# Substitutions in a minibinder against ferredoxin

A glutamate stands out on a short helix of ferredoxin, a charged side chain between an alanine and a valine on the binding surface. Much of the site repeats this mix, with small nonpolar residues on the helices and aspartates in the surrounding loops. Ferredoxins are small iron–sulfur proteins that carry electrons.

Target sequence: MAFVITLPCVGVKDGACAEVCPADCIETTDAADQYFIDPERCIDCDVCVTVCPVDAIYRETEVPEEWESFTARNAAFFTPEESQ

Starting binder, 93 residues: SLSPEQAERTAERIVRLAERRNDPAGFLDIVERSADIVRSDFLVRRPANVADRRRDQARYLPKMIRASRRLATLRFSADARRRLEAVRRRVQQ

The two are predicted to dock like this:
Amino acid sequence: MAFVITLPCVGVKDGACAEVCPADCIETTDAADQYFIDPERCIDCDVCVTVCPVDAIYRETEVPEEWESFTARNAAFFTPEESQ
Amino acid sequence: SLSPEQAERTAERIVRLAERRNDPAGFLDIVERSADIVRSDFLVRRPANVADRRRDQARYLPKMIRASRRLATLRFSADARRRLEAVRRRVQQ
Repeated sequence: MAFVITLPCVGVKDGACAEVCPADCIETTDAADQYFIDPERCIDCDVCVTVCPVDAIYRETEVPEEWESFTARNAAFFTPEESQ
Repeated sequence: SLSPEQAERTAERIVRLAERRNDPAGFLDIVERSADIVRSDFLVRRPANVADRRRDQARYLPKMIRASRRLATLRFSADARRRLEAVRRRVQQ
């Protein structure tokens, strides 16, 4: 079970989550508008949740319905295009 | 769960983040509630400036409580605690 960075991160990109992540599984690029959590490396530690200033981070099973698409968006960042 | 090494490394990263946040008071309140909940010398009952986060309290508070319990498993060294206290003193001046 992993955590998901959702809509409130978009346009903010604070970065506290990436700095504290013990698994180093939270990444972004200069071109991206948010940070992303790799669901395969996430160790379900909750640490990133408390440091996010915009409360963007949820457990996968607790992502608000209006932001369900962000689960796939986070995962897709770590599986670079295979011609979708 | 974090290994002992991960728990210490994460604690150090949190301290470094607290040292360079623009608004360290809110950040410290979260860390102190979580990291030293079982140690009375770090009383976490002091009010923090979290008003802006409380408007979404129904979504925020349960997550904070869960995350606080997880952060209580971190291993803050004596040096890490001194550095957090130094940040606290800067904020309180």

All structures and outcomes here are computed, so they are predictions of binding and none is a measurement.

In the starting model, binder helix 1 lays Thr10 against target Val47, Ile14 against target Val20, and Leu17 against target Ala16, Val51 and that glutamate, Glu19. Binder Arg13, Arg20 and Arg21 form salt bridges with target Asp24, Glu19 and Asp14, respectively. Binder helix 4 covers a neighboring patch that includes target Asp46, Val49 and Thr50. Each design below is made from, and compared with, the best binder up to that point, called the template.

## Arg66Trp

Carrying Arg66Trp, the binder is predicted to interact with the target more weakly than the template does. Arg66, in helix 4, forms a salt bridge with target Glu62 while lying near the like charge of target Arg59. Tryptophan removes both the attraction and the repulsion and adds a bulky ring. The variant cannot be placed reliably on the target, so the lost charge pair is only a possible cause. The starting binder remains the template.

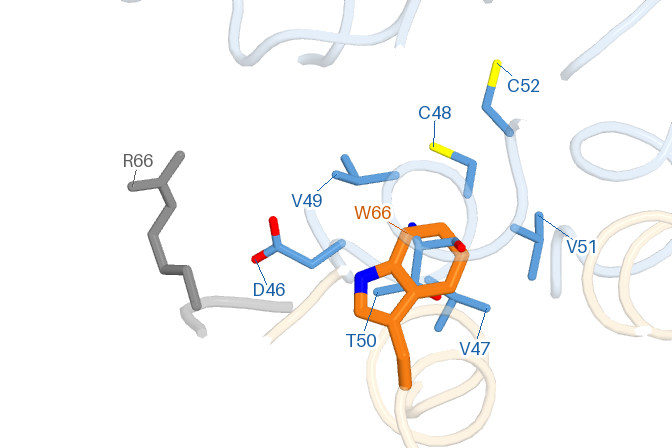
Arg66Trp laid onto the template's pose, with the old side chain in gray, the new one in orange and target residues Asp46 to Cys52 in blue. The close-ups each come from a single predicted structure, whose polar contacts are dashed; the text counts only contacts that most of the models share.

## Pro47Phe

Following Pro47Phe, predicted binding is enhanced. Neither residue at this helix 3 position keeps a contact with the target, but the binder shifts on the surface and its Arg21 gains a hydrogen bond to the backbone of target Val51. Proline constrains the backbone and lacks an amide hydrogen, so replacing it may let the helices settle differently. This design becomes the template.

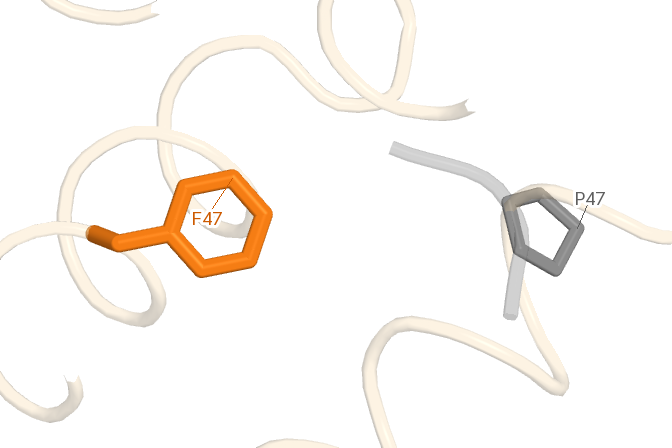
Pro47Phe, with the previous binder laid onto the new pose and no target residue near enough to draw.

## Gln6Trp + Thr10Trp + Ile14Met + Arg33Phe

The modelled complex with Gln6Trp + Thr10Trp + Ile14Met + Arg33Phe is likely far looser than the template's. In the template, helix 1 rests Thr10 on target Val47, while Gln6 and Ile14 graze target Ile43 and Val20. Binder Arg33, in helix 2, lies against target Thr50 and hydrogen-bonds to the backbone of target Val49.

No dependable arrangement emerges for the variant. Large rings may crowd helix 1, and phenylalanine cannot supply arginine's hydrogen bond, but the individual effects cannot be separated. None of the four is kept.

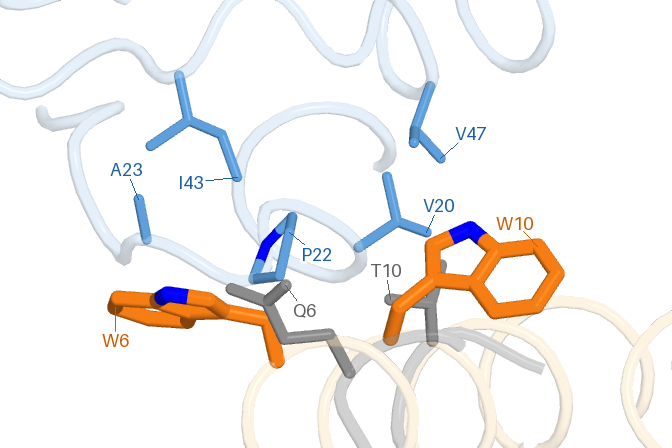
Thr10Trp and Gln6Trp beside target Val20, Pro22, Ala23, Ile43 and Val47.

## Arg16Tyr

With Arg16Tyr, the binder forms a predicted interaction that roughly matches the template's. Arg16, in helix 1, only brushes target Glu19, and tyrosine makes no lasting contact. This arginine appears to contribute little despite its nearness to an acidic residue. The template is unchanged.

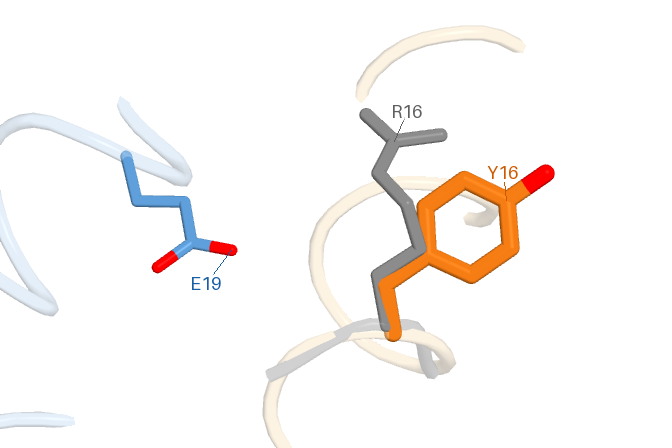
Arg16Tyr near target Glu19.

## Glu8Asp

After Glu8Asp, computed binding is essentially unaltered. The substitution shortens a helix 1 side chain while preserving its negative charge, and neither version engages the target. The template keeps Glu8.

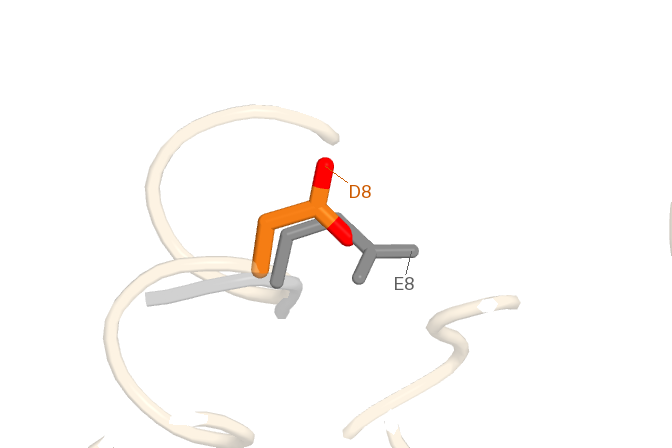
Glu8Asp, with no target residue within drawing range.

## Glu32Asp + Ile37Lys + Arg39Met + Gln57Glu

The complex bearing Glu32Asp + Ile37Lys + Arg39Met + Gln57Glu is expected to be about as tight as the template's. Binder position 32, in helix 2, and loop positions 39 and 57 have no settled target contact before or after. Ile37, also in helix 2, sits against target Cys45 and Asp46, which lysine only skims, forming no salt bridge. Meanwhile binder Ser34 gains a hydrogen bond to target Thr50, possibly offsetting the reduced packing. The set is not carried forward.

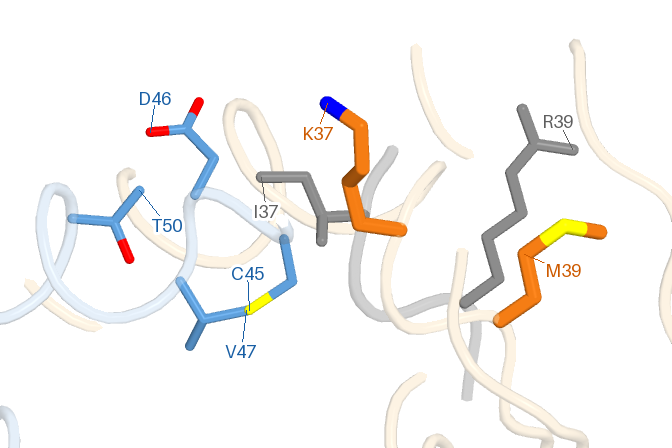
Ile37Lys and Arg39Met with target Cys45, Asp46, Val47 and Thr50.

## Ile30Leu

Carrying Ile30Leu, the binder is predicted to hold the target about as well as the template does. Both isomers reach from helix 2 to target Val51, which suggests that this nonpolar contact tolerates a change in branching. Ile30 stays.

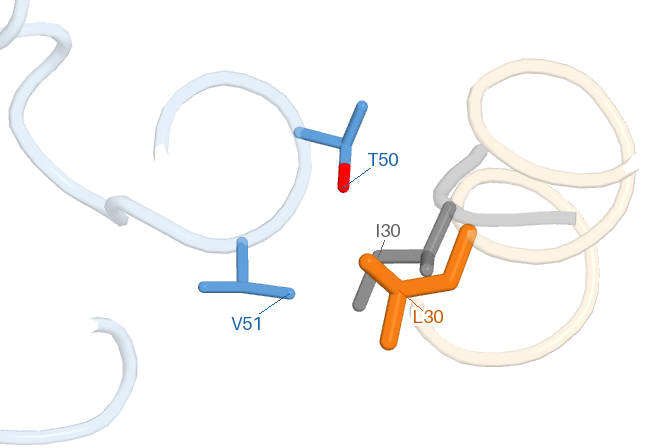
Ile30Leu next to target Thr50 and Val51.

## Leu17Phe + Arg33Tyr

Following Leu17Phe + Arg33Tyr, predicted binding is reduced. In helix 1, phenylalanine retains leucine's contacts with target Ala16 and Glu19 but loses target Val51. In helix 2, tyrosine still meets target Thr50 but lacks arginine's hydrogen bond to the Val49 backbone. Binder Arg21 also switches its backbone hydrogen bond from target Val51 to target Asp14.

These losses all fall on one stretch of the target, suggesting a poorer fit there, though either ring could be responsible. Both are dropped.

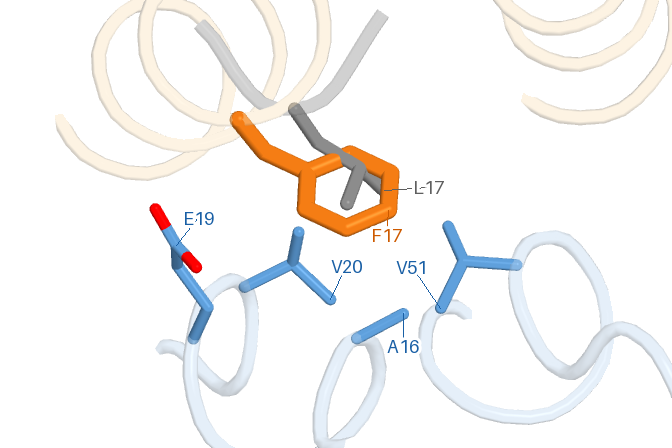
Leu17Phe among target Ala16, Glu19, Val20 and Val51.

## Gln6Leu + Arg46Glu

The modelled complex with Gln6Leu + Arg46Glu is likely tighter than the template's. Early in helix 1, Gln6 lightly touches target Ile43, and leucine extends that light contact to target Pro22. Binder position 46, in helix 3, has no stable target contact with either charge. Leucine may suit its nonpolar neighbors better than an amide does, but such faint contacts hardly explain the gain, and neither substitution is tested alone. The pair enters the template.

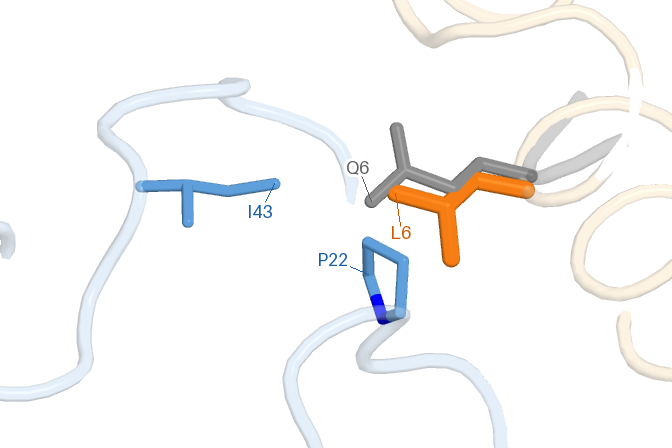
Gln6Leu beside target Pro22 and Ile43.

## Arg13Lys + Val87Ala

With Arg13Lys + Val87Ala, the binder forms a weaker predicted interaction than the template. From helix 1, Arg13 lies across target Val20, hydrogen-bonds to the backbone of target Cys21 and pairs with target Asp24. Here lysine retains only the Val20 contact, and binder Ile37 also parts from target Val47. Binder position 87, in helix 5, stays off the interface. The lost polar contacts are a plausible cause, although alanine could also affect the binder's own fold. Neither substitution is retained.

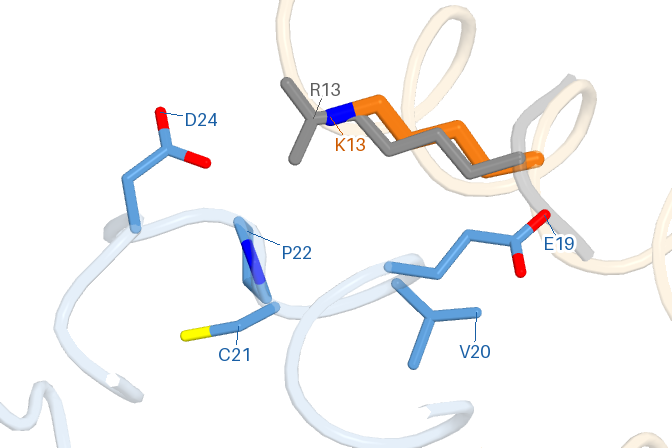
Arg13Lys with target Glu19, Val20, Cys21, Pro22 and Asp24.

## Arg21Met + Ile30Tyr + Arg33Gln + Ile37Val

After Arg21Met + Ile30Tyr + Arg33Gln + Ile37Val, computed binding is greatly reduced. The binder adopts a different pose. In helix 1, Met21 merely grazes target Ile43, whereas arginine pairs with target Asp14 and bonds to the Val51 backbone.

Helix 2 moves to the patch that helix 1 occupies in the template. Binder position 30 goes from target Val51 to Val20 and Pro22, with a hydrogen bond to the Val20 backbone. Position 33 leaves target Thr50 for a faint touch on Asp24, and position 37 leaves target Cys45, Asp46 and Val47 for Glu19. Altering several anchors together probably undermines the original arrangement. The template stands.

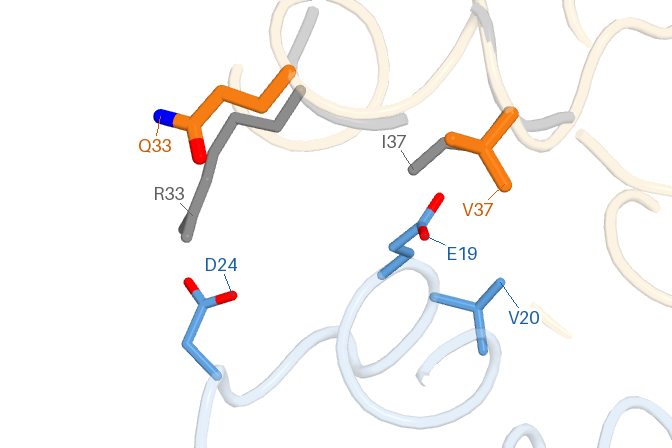
Ile37Val and Arg33Gln near target Glu19, Val20 and Asp24, with the previous binder laid onto the new pose.

## Leu17Lys + Ser34Phe

The complex bearing Leu17Lys + Ser34Phe is expected to be far looser than the template's. In the template, Leu17 of helix 1 nestles among target Ala16, Glu19 and Val51, and Ser34 of helix 2 sits against target Thr50. The variant's placement is too uncertain to assign contacts. Lysine may bury a charge in a largely nonpolar spot, and phenylalanine may not fit where serine does. Both are discarded.

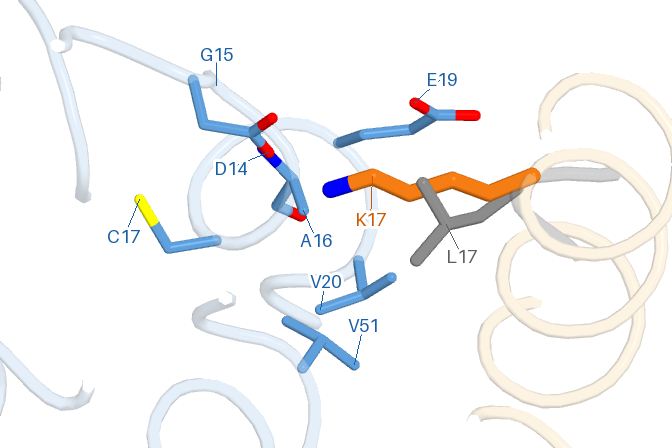
Leu17Lys laid onto the template's pose, with target residues including Asp14, Ala16, Glu19, Val20 and Val51.

## Arg13Lys + Ile37Lys

Carrying Arg13Lys + Ile37Lys, the binder is predicted to engage the target more weakly than the template does. In helix 1, Lys13 keeps target Val20 and the Asp24 salt bridge but misses the Cys21 backbone. In helix 2, Lys37 keeps target Cys45 but gives up Asp46 and Val47.

Nearby packing rearranges, with target Val47 passing from binder Thr10 to Ile14, and target Thr50 from binder Ser34 to Ile30. Since Ile37Lys is tolerated in an earlier combination, the missing hydrogen bond may matter more, but the backgrounds differ. The pair is not adopted.

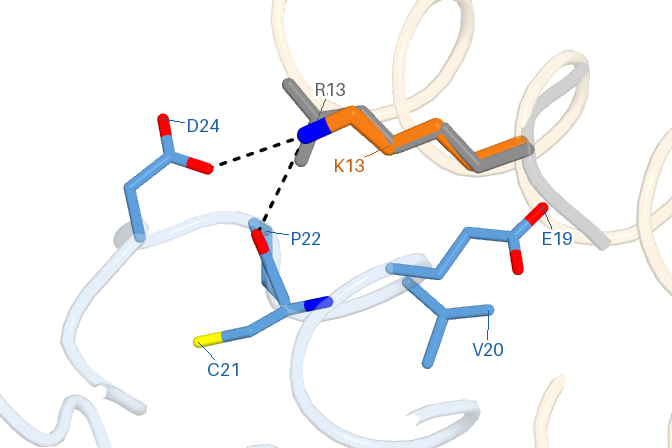
Arg13Lys alongside target Glu19 to Pro22 and Asp24.

## Asn49Lys

Following Asn49Lys, predicted binding is about the same. Neither side chain at this helix 3 position holds a target contact. Positive charge without a partner appears to offer little here, even against an acidic protein, and the template keeps Asn49.

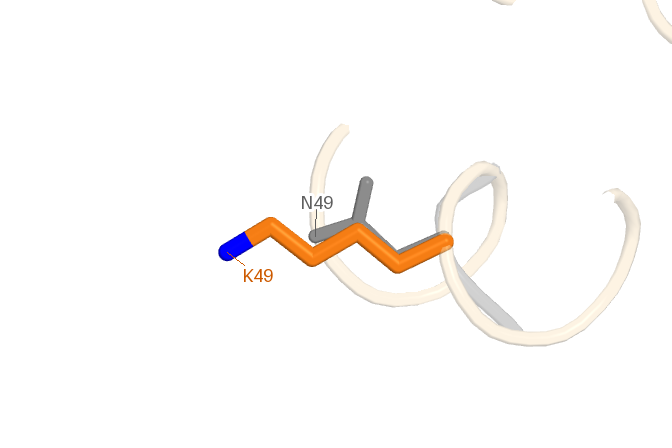
Asn49Lys, with no target residue close enough to show.

## Ala7Val + Arg13Lys + Gly26Phe + Arg59Lys

The modelled complex with Ala7Val + Arg13Lys + Gly26Phe + Arg59Lys is likely tighter than the template's. This time Lys13 reproduces all of arginine's contacts, with target Val20, the Cys21 backbone and Asp24. Phe26, in helix 2, just reaches target Ala16 and Val51, where glycine has no steady contact. Binder positions 7 and 59, in helices 1 and 4, remain outside the interface.

Elsewhere, binder Arg21 and Arg33 gain salt bridges with target Glu19 and Asp55, respectively, and binder Leu17 trades target Val51 for Val20. Arg21 loses its bond to the target Val51 backbone, and binder Ile37 leaves target Cys45. The new charge pairs may account for the gain, but no single substitution can be credited. All four join the template.

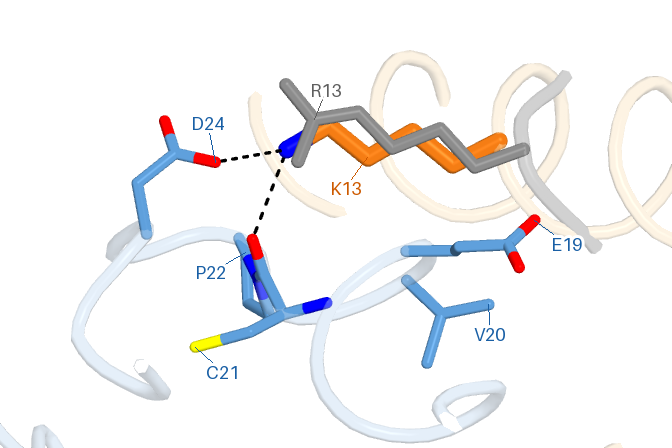
Arg13Lys shown with target Glu19, Val20, Cys21, Pro22 and Asp24.

## Arg33Gln

With Arg33Gln, the binder's predicted interaction is weaker than the template's. Glutamine still reaches from helix 2 to target Thr50, but the hydrogen bond to the Val49 backbone and the salt bridge with Asp55 disappear. Because this substitution comes alone, it points directly to Arg33, whose length and charge probably both help. The template keeps the arginine.

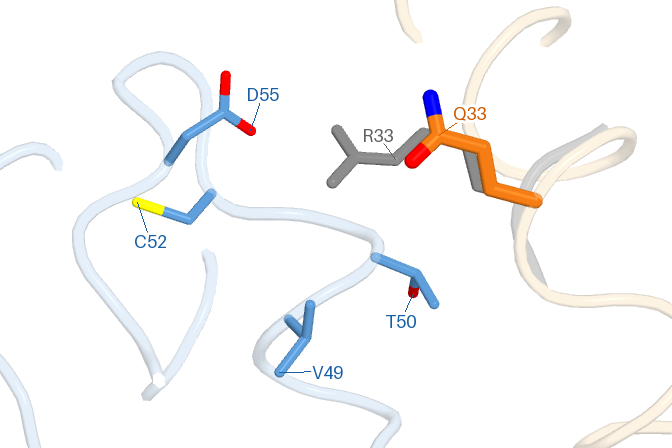
Arg33Gln with target Val49, Thr50, Cys52 and Asp55.

## The final design

The best design overall carries Gln6Leu + Ala7Val + Arg13Lys + Gly26Phe + Arg46Glu + Pro47Phe + Arg59Lys. It is predicted to bind far better than the starting binder. Its interface is modelled with confidence and rests on helices 1 and 2, where the starting model uses helices 1 and 4.

Final sequence: SLSPELVERTAEKIVRLAERRNDPAFFLDIVERSADIVRSDFLVREFANVADRRRDQAKYLPKMIRASRRLATLRFSADARRRLEAVRRRVQQ

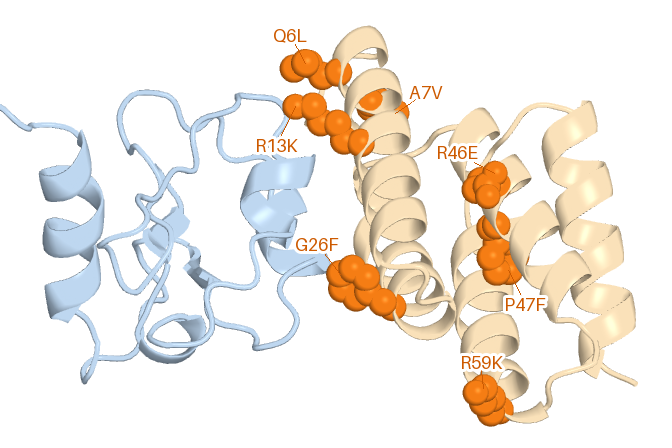
The whole final complex, with the target in pale blue, the binder in pale orange and side chains that differ from the start as orange spheres.

## What ferredoxin wants from a binder

The predictions favor modestly sized side chains against the target's small, mostly nonpolar residues. On binder helix 1, Thr10 meets target Val47, Ile14 meets target Val20, and Leu17 covers target Ala16, Glu19 and Val20. On helix 2, Ile30, Ser34 and Ile37 meet target Val51, Thr50 and Asp46, respectively, with leucine serving about equally at position 30. Binder Leu2 adds a contact with target Cys45.

Around this core, they favor long, positively charged side chains with specific partners: binder Arg20 with target Glu19, Arg21 with target Asp14 and Glu19, and Arg33 with target Asp55 and the Val49 backbone. Binder position 13 accepts arginine or lysine, apparently provided that it reaches both target Asp24 and the Cys21 backbone.

The predictions disfavor replacing Arg33. They also caution against large rings at binder positions 10, 17 and 34 and a charge at 17, although that evidence comes only from combined substitutions. Changes away from the interface are often neutral, but Pro47Phe shows that one can shift the pose and improve predicted binding without a steady contact of its own.